User: The target is a type II toxin-antitoxin system RelE/ParE family toxin from Flavobacterium.

Target sequence: MRRIVFSGRSKFQLEQLLEYLEIRFSLSTRDKFIANFYKIIETIRLNPDTFPLSSRNKTRRCVISKQTTLYYKYNTQEVRLLSLFDTRQNPNKIKKDIK

Starting binder sequence: MSKEERVLKRLVRHLKQDPKAAKGIEILFKLLTAEEVKKLIEEAERMAKEASGEDRENLQRILVILGKAYKRAQAEEEAAAQ

The two are predicted to dock like this:
Amino acid sequence: MRRIVFSGRSKFQLEQLLEYLEIRFSLSTRDKFIANFYKIIETIRLNPDTFPLSSRNKTRRCVISKQTTLYYKYNTQEVRLLSLFDTRQNPNKIKKDIK
Amino acid sequence: MSKEERVLKRLVRHLKQDPKAAKGIEILFKLLTAEEVKKLIEEAERMAKEASGEDRENLQRILVILGKAYKRAQAEEEAAAQ
């Protein structure tokens, strides 16, 4: 089974988004997001071709919600989460993905 | 203050506000590596020695959740290495 690996960027983006959701909305809203995010990550782990290729080589694009998009790639050993873009936080960071 | 201490203080606060926050904590820990979970265990054990009352009780709850997450992360990482 492939392991999930966060890039430094994606981990930071997730932390920022969770803090934003808690402060701007509620702990309940944050927890609902993370539960859904975990389900999506598990779907990708089991079948990493589920979401379409993006314009970048081997990078896939998963639209989680109207505001939130996850970019990832994978190999036989891991799913690497590259960035987690949220229009409410950092709309320009998609263009600066690591690797 | 370390990143682990900041995270743990926030989690203790969440459990004080709403014990049902334990579900969210469980899910968050499932996203961590075995090494990341181990660092949180070490810091939580240190903080629990210094804490008392409700804070100590909530740290003990977090340690139970961390123990489960550590076992899960170790199993996943062993399977990936094969």

Model: All structures and outcomes here are computed rather than measured, with each mutation's effect inferred from how a prediction rates the interface.

User: What does Leu31→Phe do in the binder's second helix?

Model: It is predicted to be tolerated, with no real gain. Leu31 rests against the target's Phe6, Ile34 and Phe37, and the larger ring also reaches Tyr38 and Ile41. This hydrophobic patch appears to accept either side chain. The starting sequence remains the working design.

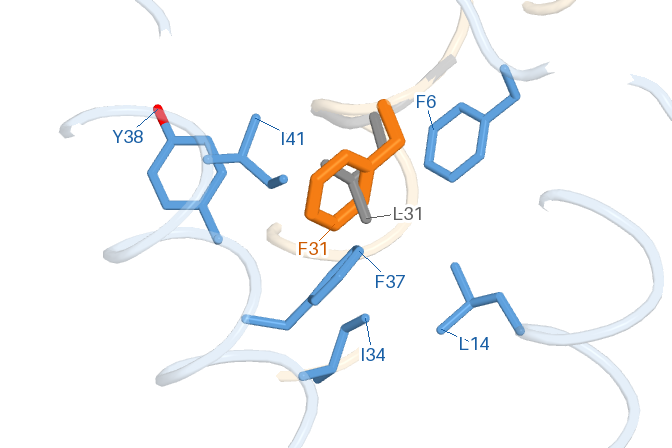
Leu31→Phe with target Phe6, Ile34, Phe37, Tyr38 and Ile41; in close-ups the old side chain is gray, the new one orange and target residues blue. In every panel, a dashed line is a polar contact in that particular model; the text counts only contacts that most of the models share.

User: And Ile27→Val, in the same helix?

Model: The modelled interface deteriorates sharply. Ile27 lies against the target's Ile34, Ala35 and Tyr38, whereas the valine variant has no reliable placement on the target. Valine is just one carbon smaller, so isoleucine's full reach probably matters. Ile27 stays.

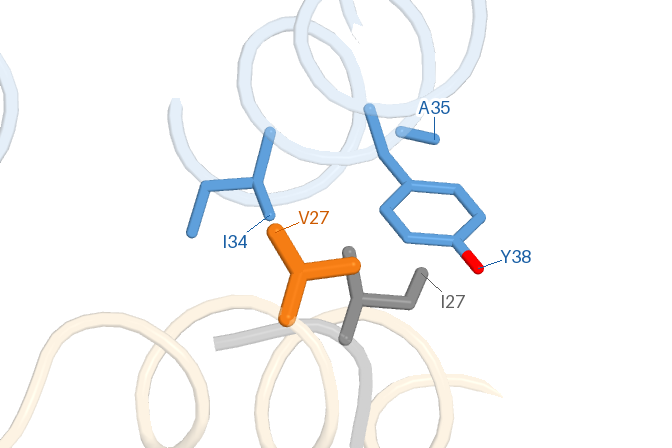
Ile27→Val with target Ile34, Ala35 and Tyr38.

User: What about Ala21→Ser, also in helix 2?

Model: This mutation is predicted to be advantageous and enters the working design. Both side chains only graze the target's Leu27 and Asp31. A hydroxyl could suit the nearby carboxylate, but no hydrogen bond appears at this stage, so the contacts leave the gain unexplained.

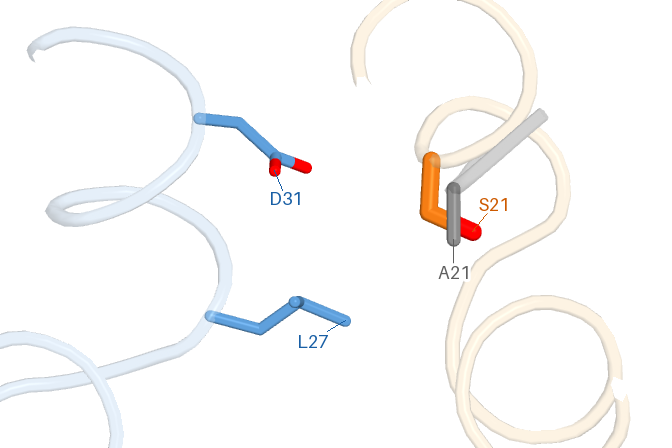
Ala21→Ser with target Leu27 and Asp31.

User: How does Leu28→Asn fare?

Model: It is predicted to be severely damaging and is dropped. Leu28, in helix 2, sits against the target's Ile34, and with asparagine the binder cannot be placed with confidence. A polar amide is likely a poor substitute on this nonpolar surface.

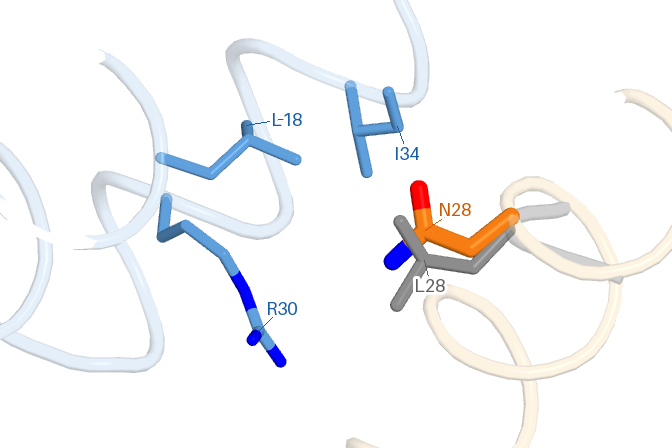
Leu28→Asn, overlaid on the earlier pose, with target Leu18, Arg30 and Ile34.

User: What does Leu31→Phe do with Ser21 present?

Model: The prediction is essentially unchanged. The ring keeps the target's Phe6 and Phe37 but trades Ile34 for Tyr38, apparently an even exchange. The working design retains Leu31.

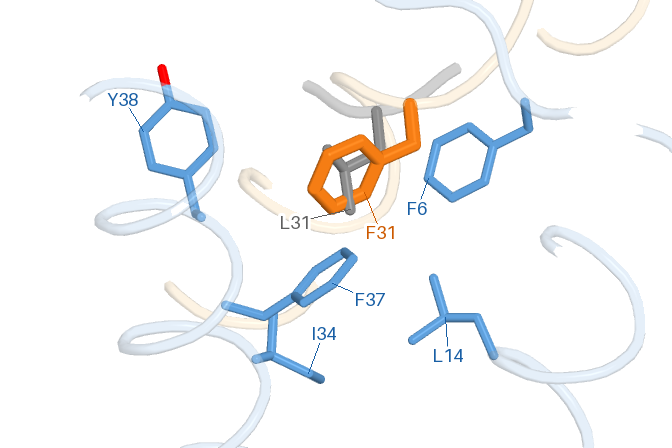
Leu31→Phe with target Phe6, Leu14, Ile34, Phe37 and Tyr38.

User: What happens with Arg10→Leu, Gly24→Val and Glu76→Gln together?

Model: The binder is predicted to bind far more weakly, and none is kept. Arg10, in helix 1, had a salt bridge to the target's Glu22, which leucine cannot make. Gly24 in helix 2 skimmed the target's Asp31 and Ile34, and Glu76 in helix 4 skimmed its Arg45. The variant has no dependable pose, and the blame cannot be divided.

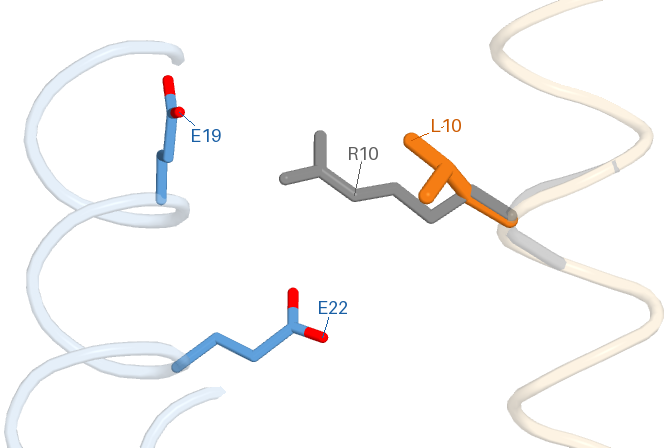
Arg10→Leu, overlaid on the earlier pose, with target Glu19 and Glu22.

User: And Gln17→Lys, Gln60→Glu and Glu76→Ala?

Model: This set is predicted to be highly damaging, leaving the binding mode uncertain, and is discarded. Gln17, in helix 1, only brushed the target's Leu27, as Glu76 did its Arg45, while Gln60 in helix 4 had no consistent contact. Each mutation alters charge, but such faint contacts do not explain the loss.

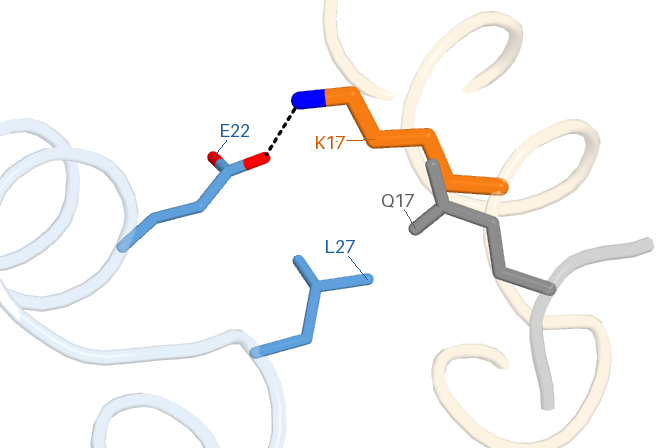
Gln17→Lys with target Glu22 and Leu27.

User: What does Gly24→Ala do by itself?

Model: The modelled interface improves greatly, and Ala24 joins the working design. Where glycine hardly reached the target's Asp31 and Ile34, the new methyl group nestles against both. Binder Ser21 now hydrogen-bonds to that aspartate, although binder Leu31 loses contact with Ile34. Alanine probably fills a small gap, and it may also steady helix 2, since it favors helices more than glycine does.

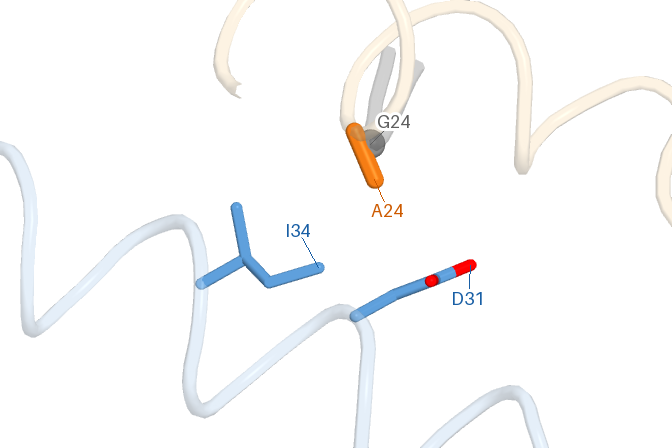
Gly24→Ala with target Asp31 and Ile34.

User: How about Gln17→Tyr?

Model: The variant is predicted to bind much more weakly. Gln17 by now rests against the target's Leu27, but tyrosine makes no lasting contact and the binder adopts a different pose. The rigid ring may not fit where the flexible glutamine does. Gln17 stays.

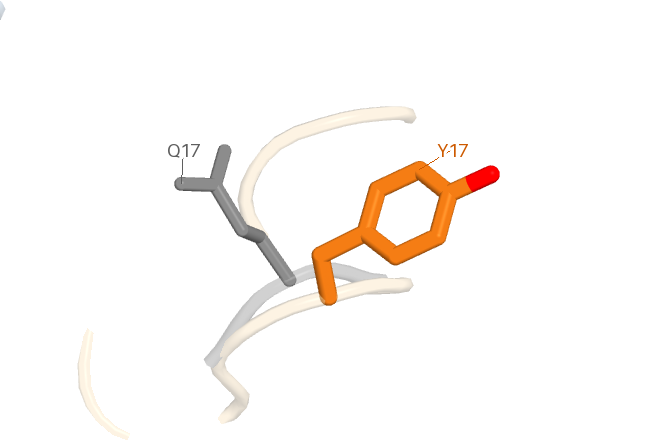
Gln17→Tyr, with the old binder overlaid on the new pose and no target residue close enough to draw.

User: What comes of Ile27→Ala, Leu28→Ile and Leu31→Asn?

Model: The modelled interface deteriorates badly, so all are dropped. The original residues covered the target's Phe6, Ile34, Ala35, Phe37 and Tyr38. Now the binder sits elsewhere, with Ala27 against target Phe12, Ile28 against Gln16 and Glu19, and Asn31 hydrogen-bonded to Arg24 and Gln89. Helix 2 has probably lost too much hydrophobic surface to hold its original site, though no single mutation is isolated.

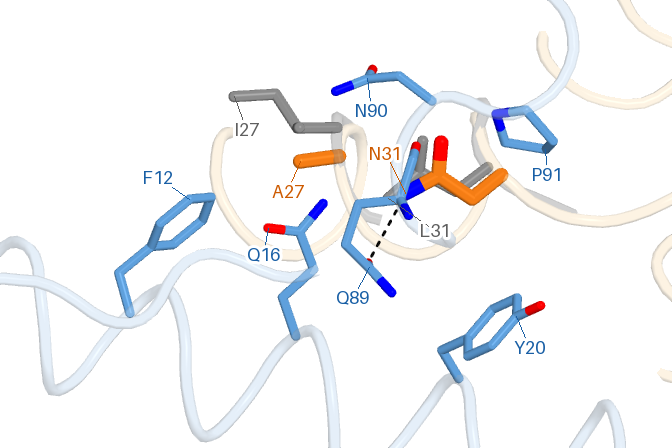
Leu31→Asn and Ile27→Ala, with the old binder overlaid on the new pose, near target Phe12, Gln16, Tyr20 and Gln89.

User: And Arg13→Ile, Glu36→His and Ala80→Pro?

Model: Together they are predicted to be very damaging and are not kept. Arg13 in helix 1 loses its salt bridge to the target's Glu22, Glu36 in helix 3 loses its bridge to Lys11, and position 80 in helix 4 leaves Arg3. Binder Arg10 takes over at Glu22, but binder Lys3 comes close to the like-charged target Lys11. The poorer charge pairing is a plausible cause, as is proline's tendency to break helices.

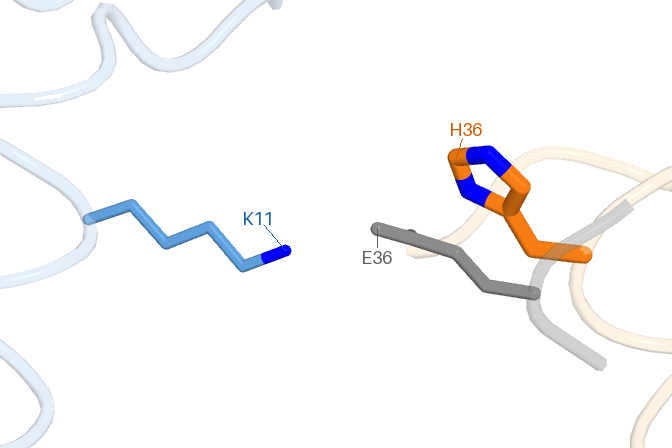
Glu36→His with target Lys11.

User: What about Leu28→Tyr, Glu36→Gln and Glu76→Asp?

Model: Predicted binding is far weaker, with no trustworthy pose, and the working design stands. Tyrosine puts a bulky ring where Leu28 met the target's Ile34, glutamine removes the charge that paired with its Lys11, and aspartate shortens a side chain that scarcely reached its Arg45. Any of these could contribute.

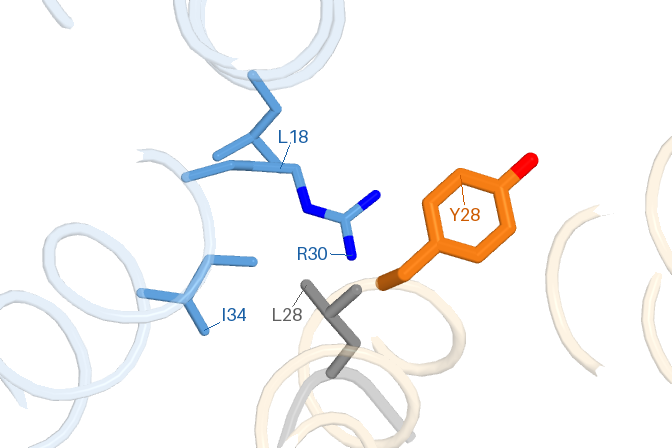
Leu28→Tyr with target Leu18, Arg30 and Ile34.

User: What does Ala80→Glu do near the binder's C-terminus?

Model: It is predicted to be strongly damaging, so Ala80 stays. Alanine sits against the target's Arg3. Glutamate might seem a natural partner, yet it makes only glancing contact and no salt bridge. A small side chain may fit better, though this hardly accounts for so large a loss.

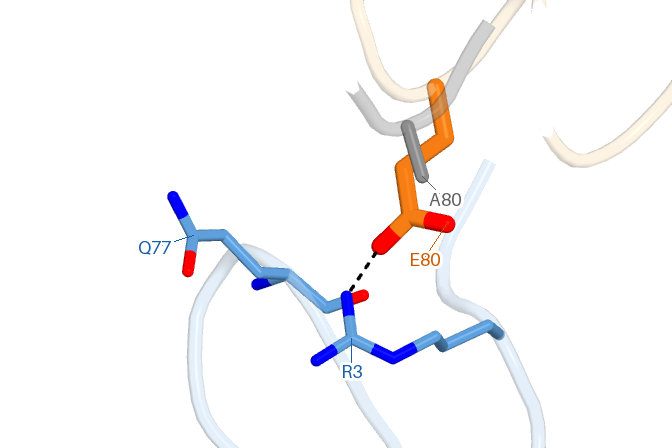
Ala80→Glu with target Arg3 and Gln77.

User: How does Leu31→Phe fare with both Ser21 and Ala24 present?

Model: Here it is predicted to bind more tightly, and Phe31 enters the working design. Leucine touched the target's Phe6, Phe37 and Tyr38; the ring keeps Phe6 and Phe37 and reaches Ile4 in place of Tyr38. Only Ala24 distinguishes this from the previous Leu31→Phe trial, so it may seat helix 2 in a way that lets the ring use the aromatic patch better.

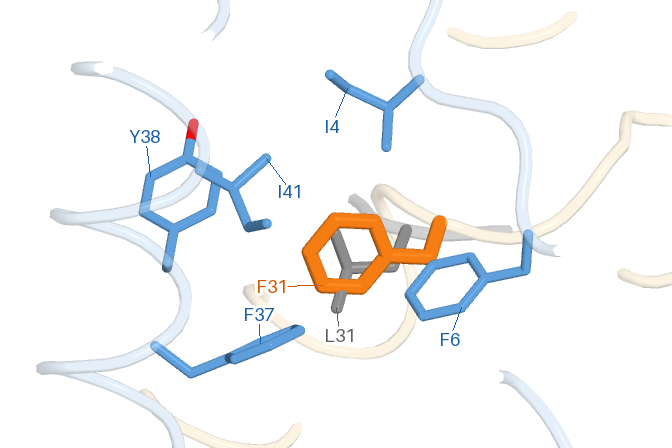
Leu31→Phe with target Ile4, Phe6, Phe37, Tyr38 and Ile41.

User: And Glu78→Ala, in helix 4?

Model: The modelled interface is about the same. Neither residue makes consistent contact with the target, which probably explains the indifference. The working design keeps Glu78.

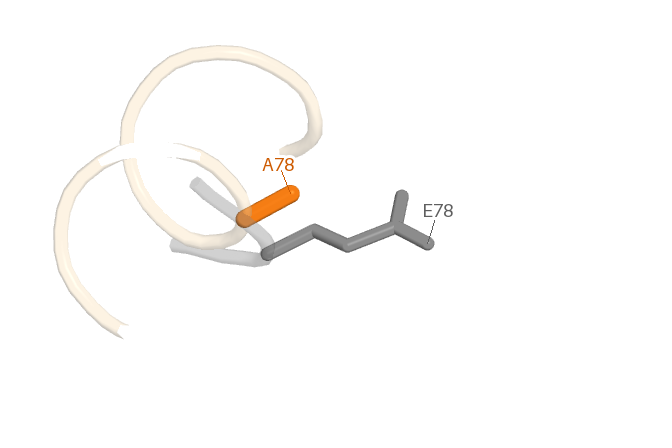
Glu78→Ala, with no target residue close enough to draw.

User: What about Ile65→Met, in that helix too?

Model: It is predicted to be tolerated, without benefit, and is not adopted. One hydrophobic side chain replaces another, and neither engages the target steadily.

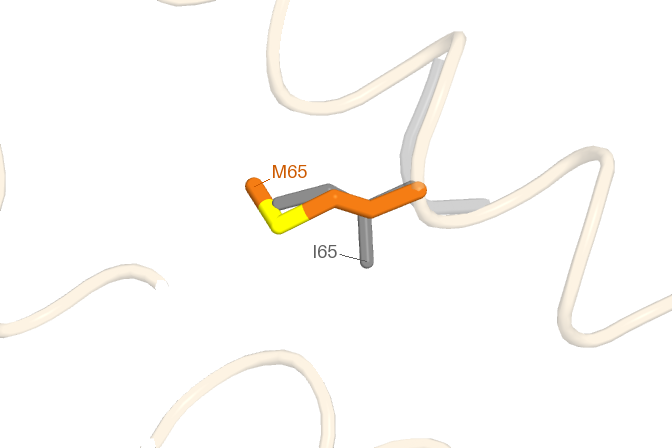
Ile65→Met, with no target residue close enough to draw.

User: What happens with Leu11→Asp, Arg72→Glu and Glu78→Ala?

Model: The combination is predicted to be advantageous, and all three are carried forward. Position 11 in helix 1 and positions 72 and 78 in helix 4 lack steady target contacts before and after, but binder Glu76 gains a salt bridge to the target's Arg45. Arg72 lay near that arginine in the starting design, so reversing its charge may help indirectly. That remains an inference: Glu78→Ala alone changed little, and the other two are not tested separately.

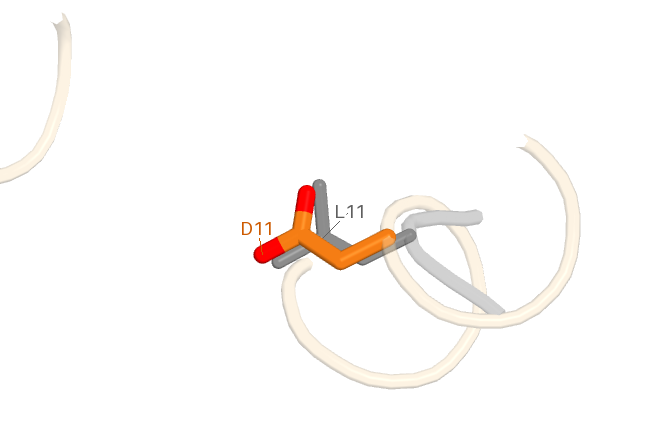
Leu11→Asp, with no target residue close enough to draw.

User: How does Ala24→Arg fare?

Model: The modelled interface deteriorates steeply, and Ala24 stays. Alanine fits against the target's Asp31 and Ile34, while the arginine variant finds no convincing pose. Although arginine could in principle pair with that aspartate, its long, charged side chain may be hard to accommodate beside Ile34 and the target's Arg30.

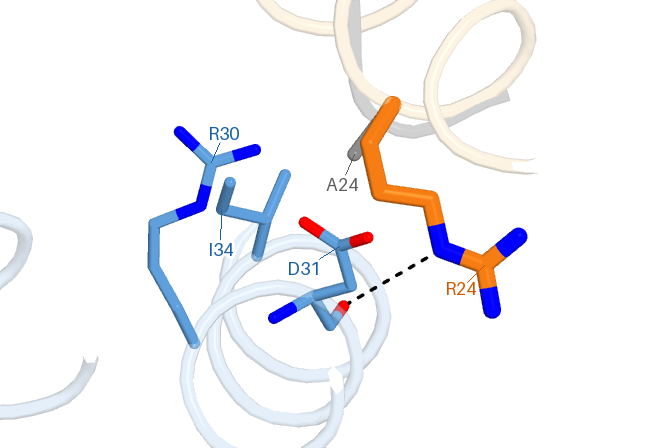
Ala24→Arg with target Arg30, Asp31 and Ile34.

User: And Ala24→His, Ile27→Leu and Phe31→Trp?

Model: This variant is predicted to bind more weakly and is not kept. His24 retains the contacts with target Asp31 and Ile34 and adds a hydrogen bond to Asp31's backbone, so a larger residue can fit there. The binder's new Leu27 holds target Ile34 and Tyr38 but loses Ala35. Trp31 gains target Leu14 but loses Ile41, which Phe31 reaches in the working design. Binder Glu76 also comes against target Arg3. The fit may be less exact, but no one mutation can be blamed.

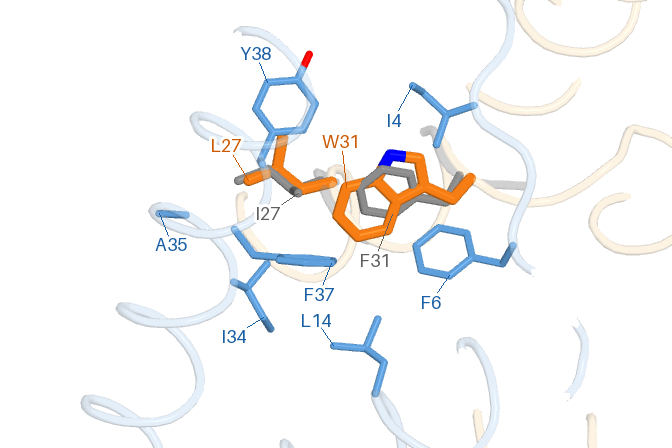
Phe31→Trp and Ile27→Leu with target Ile4, Phe6, Leu14, Ile34, Ala35, Phe37 and Tyr38.

User: Which design is best overall, and what does this target want from a binder?

Model: The best carries Leu11→Asp, Ala21→Ser, Gly24→Ala, Leu31→Phe, Arg72→Glu and Glu78→Ala. It is predicted to bind far more tightly than the starting design, with a confidently modelled interface.

Final binder sequence: MSKEERVLKRDVRHLKQDPKSAKAIEILFKFLTAEEVKKLIEEAERMAKEASGEDRENLQRILVILGKAYKEAQAEEAAAAQ

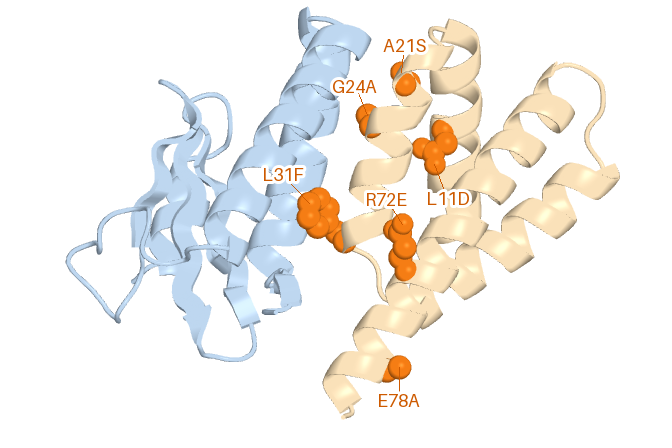
The whole final complex, with the target pale blue, the binder pale orange and side chains that differ from the start as orange spheres.

The predictions favor a closely fitted, largely hydrophobic face on binder helix 2. Position 24 does best with a small alanine against target Asp31 and Ile34. Position 27 favors isoleucine against Ile34, Ala35 and Tyr38, and position 28 leucine against Leu18 and Ile34. Once Ala24 is present, position 31 prefers phenylalanine, among the target's Ile4, Phe6, Phe37, Tyr38 and Ile41. Binder Lys30 also rests on Tyr38.

Around this core, the favored design uses polar partners. Binder Ser21 hydrogen-bonds to target Asp31, Arg13 and His14 engage target Glu22, and Gln17 lies against target Leu27. Binder Glu36 and Glu76 pair with the target's Lys11 and Arg45. These charge pairs look useful, but their individual contributions are not isolated.

The predictions disfavor shortening position 27, putting asparagine at 28, and placing tyrosine at 17, arginine at 24 or glutamate at 80. They also suggest that a nearby opposite charge does not guarantee a gain, and that a mutation that is neutral in one design can help once its neighbors change.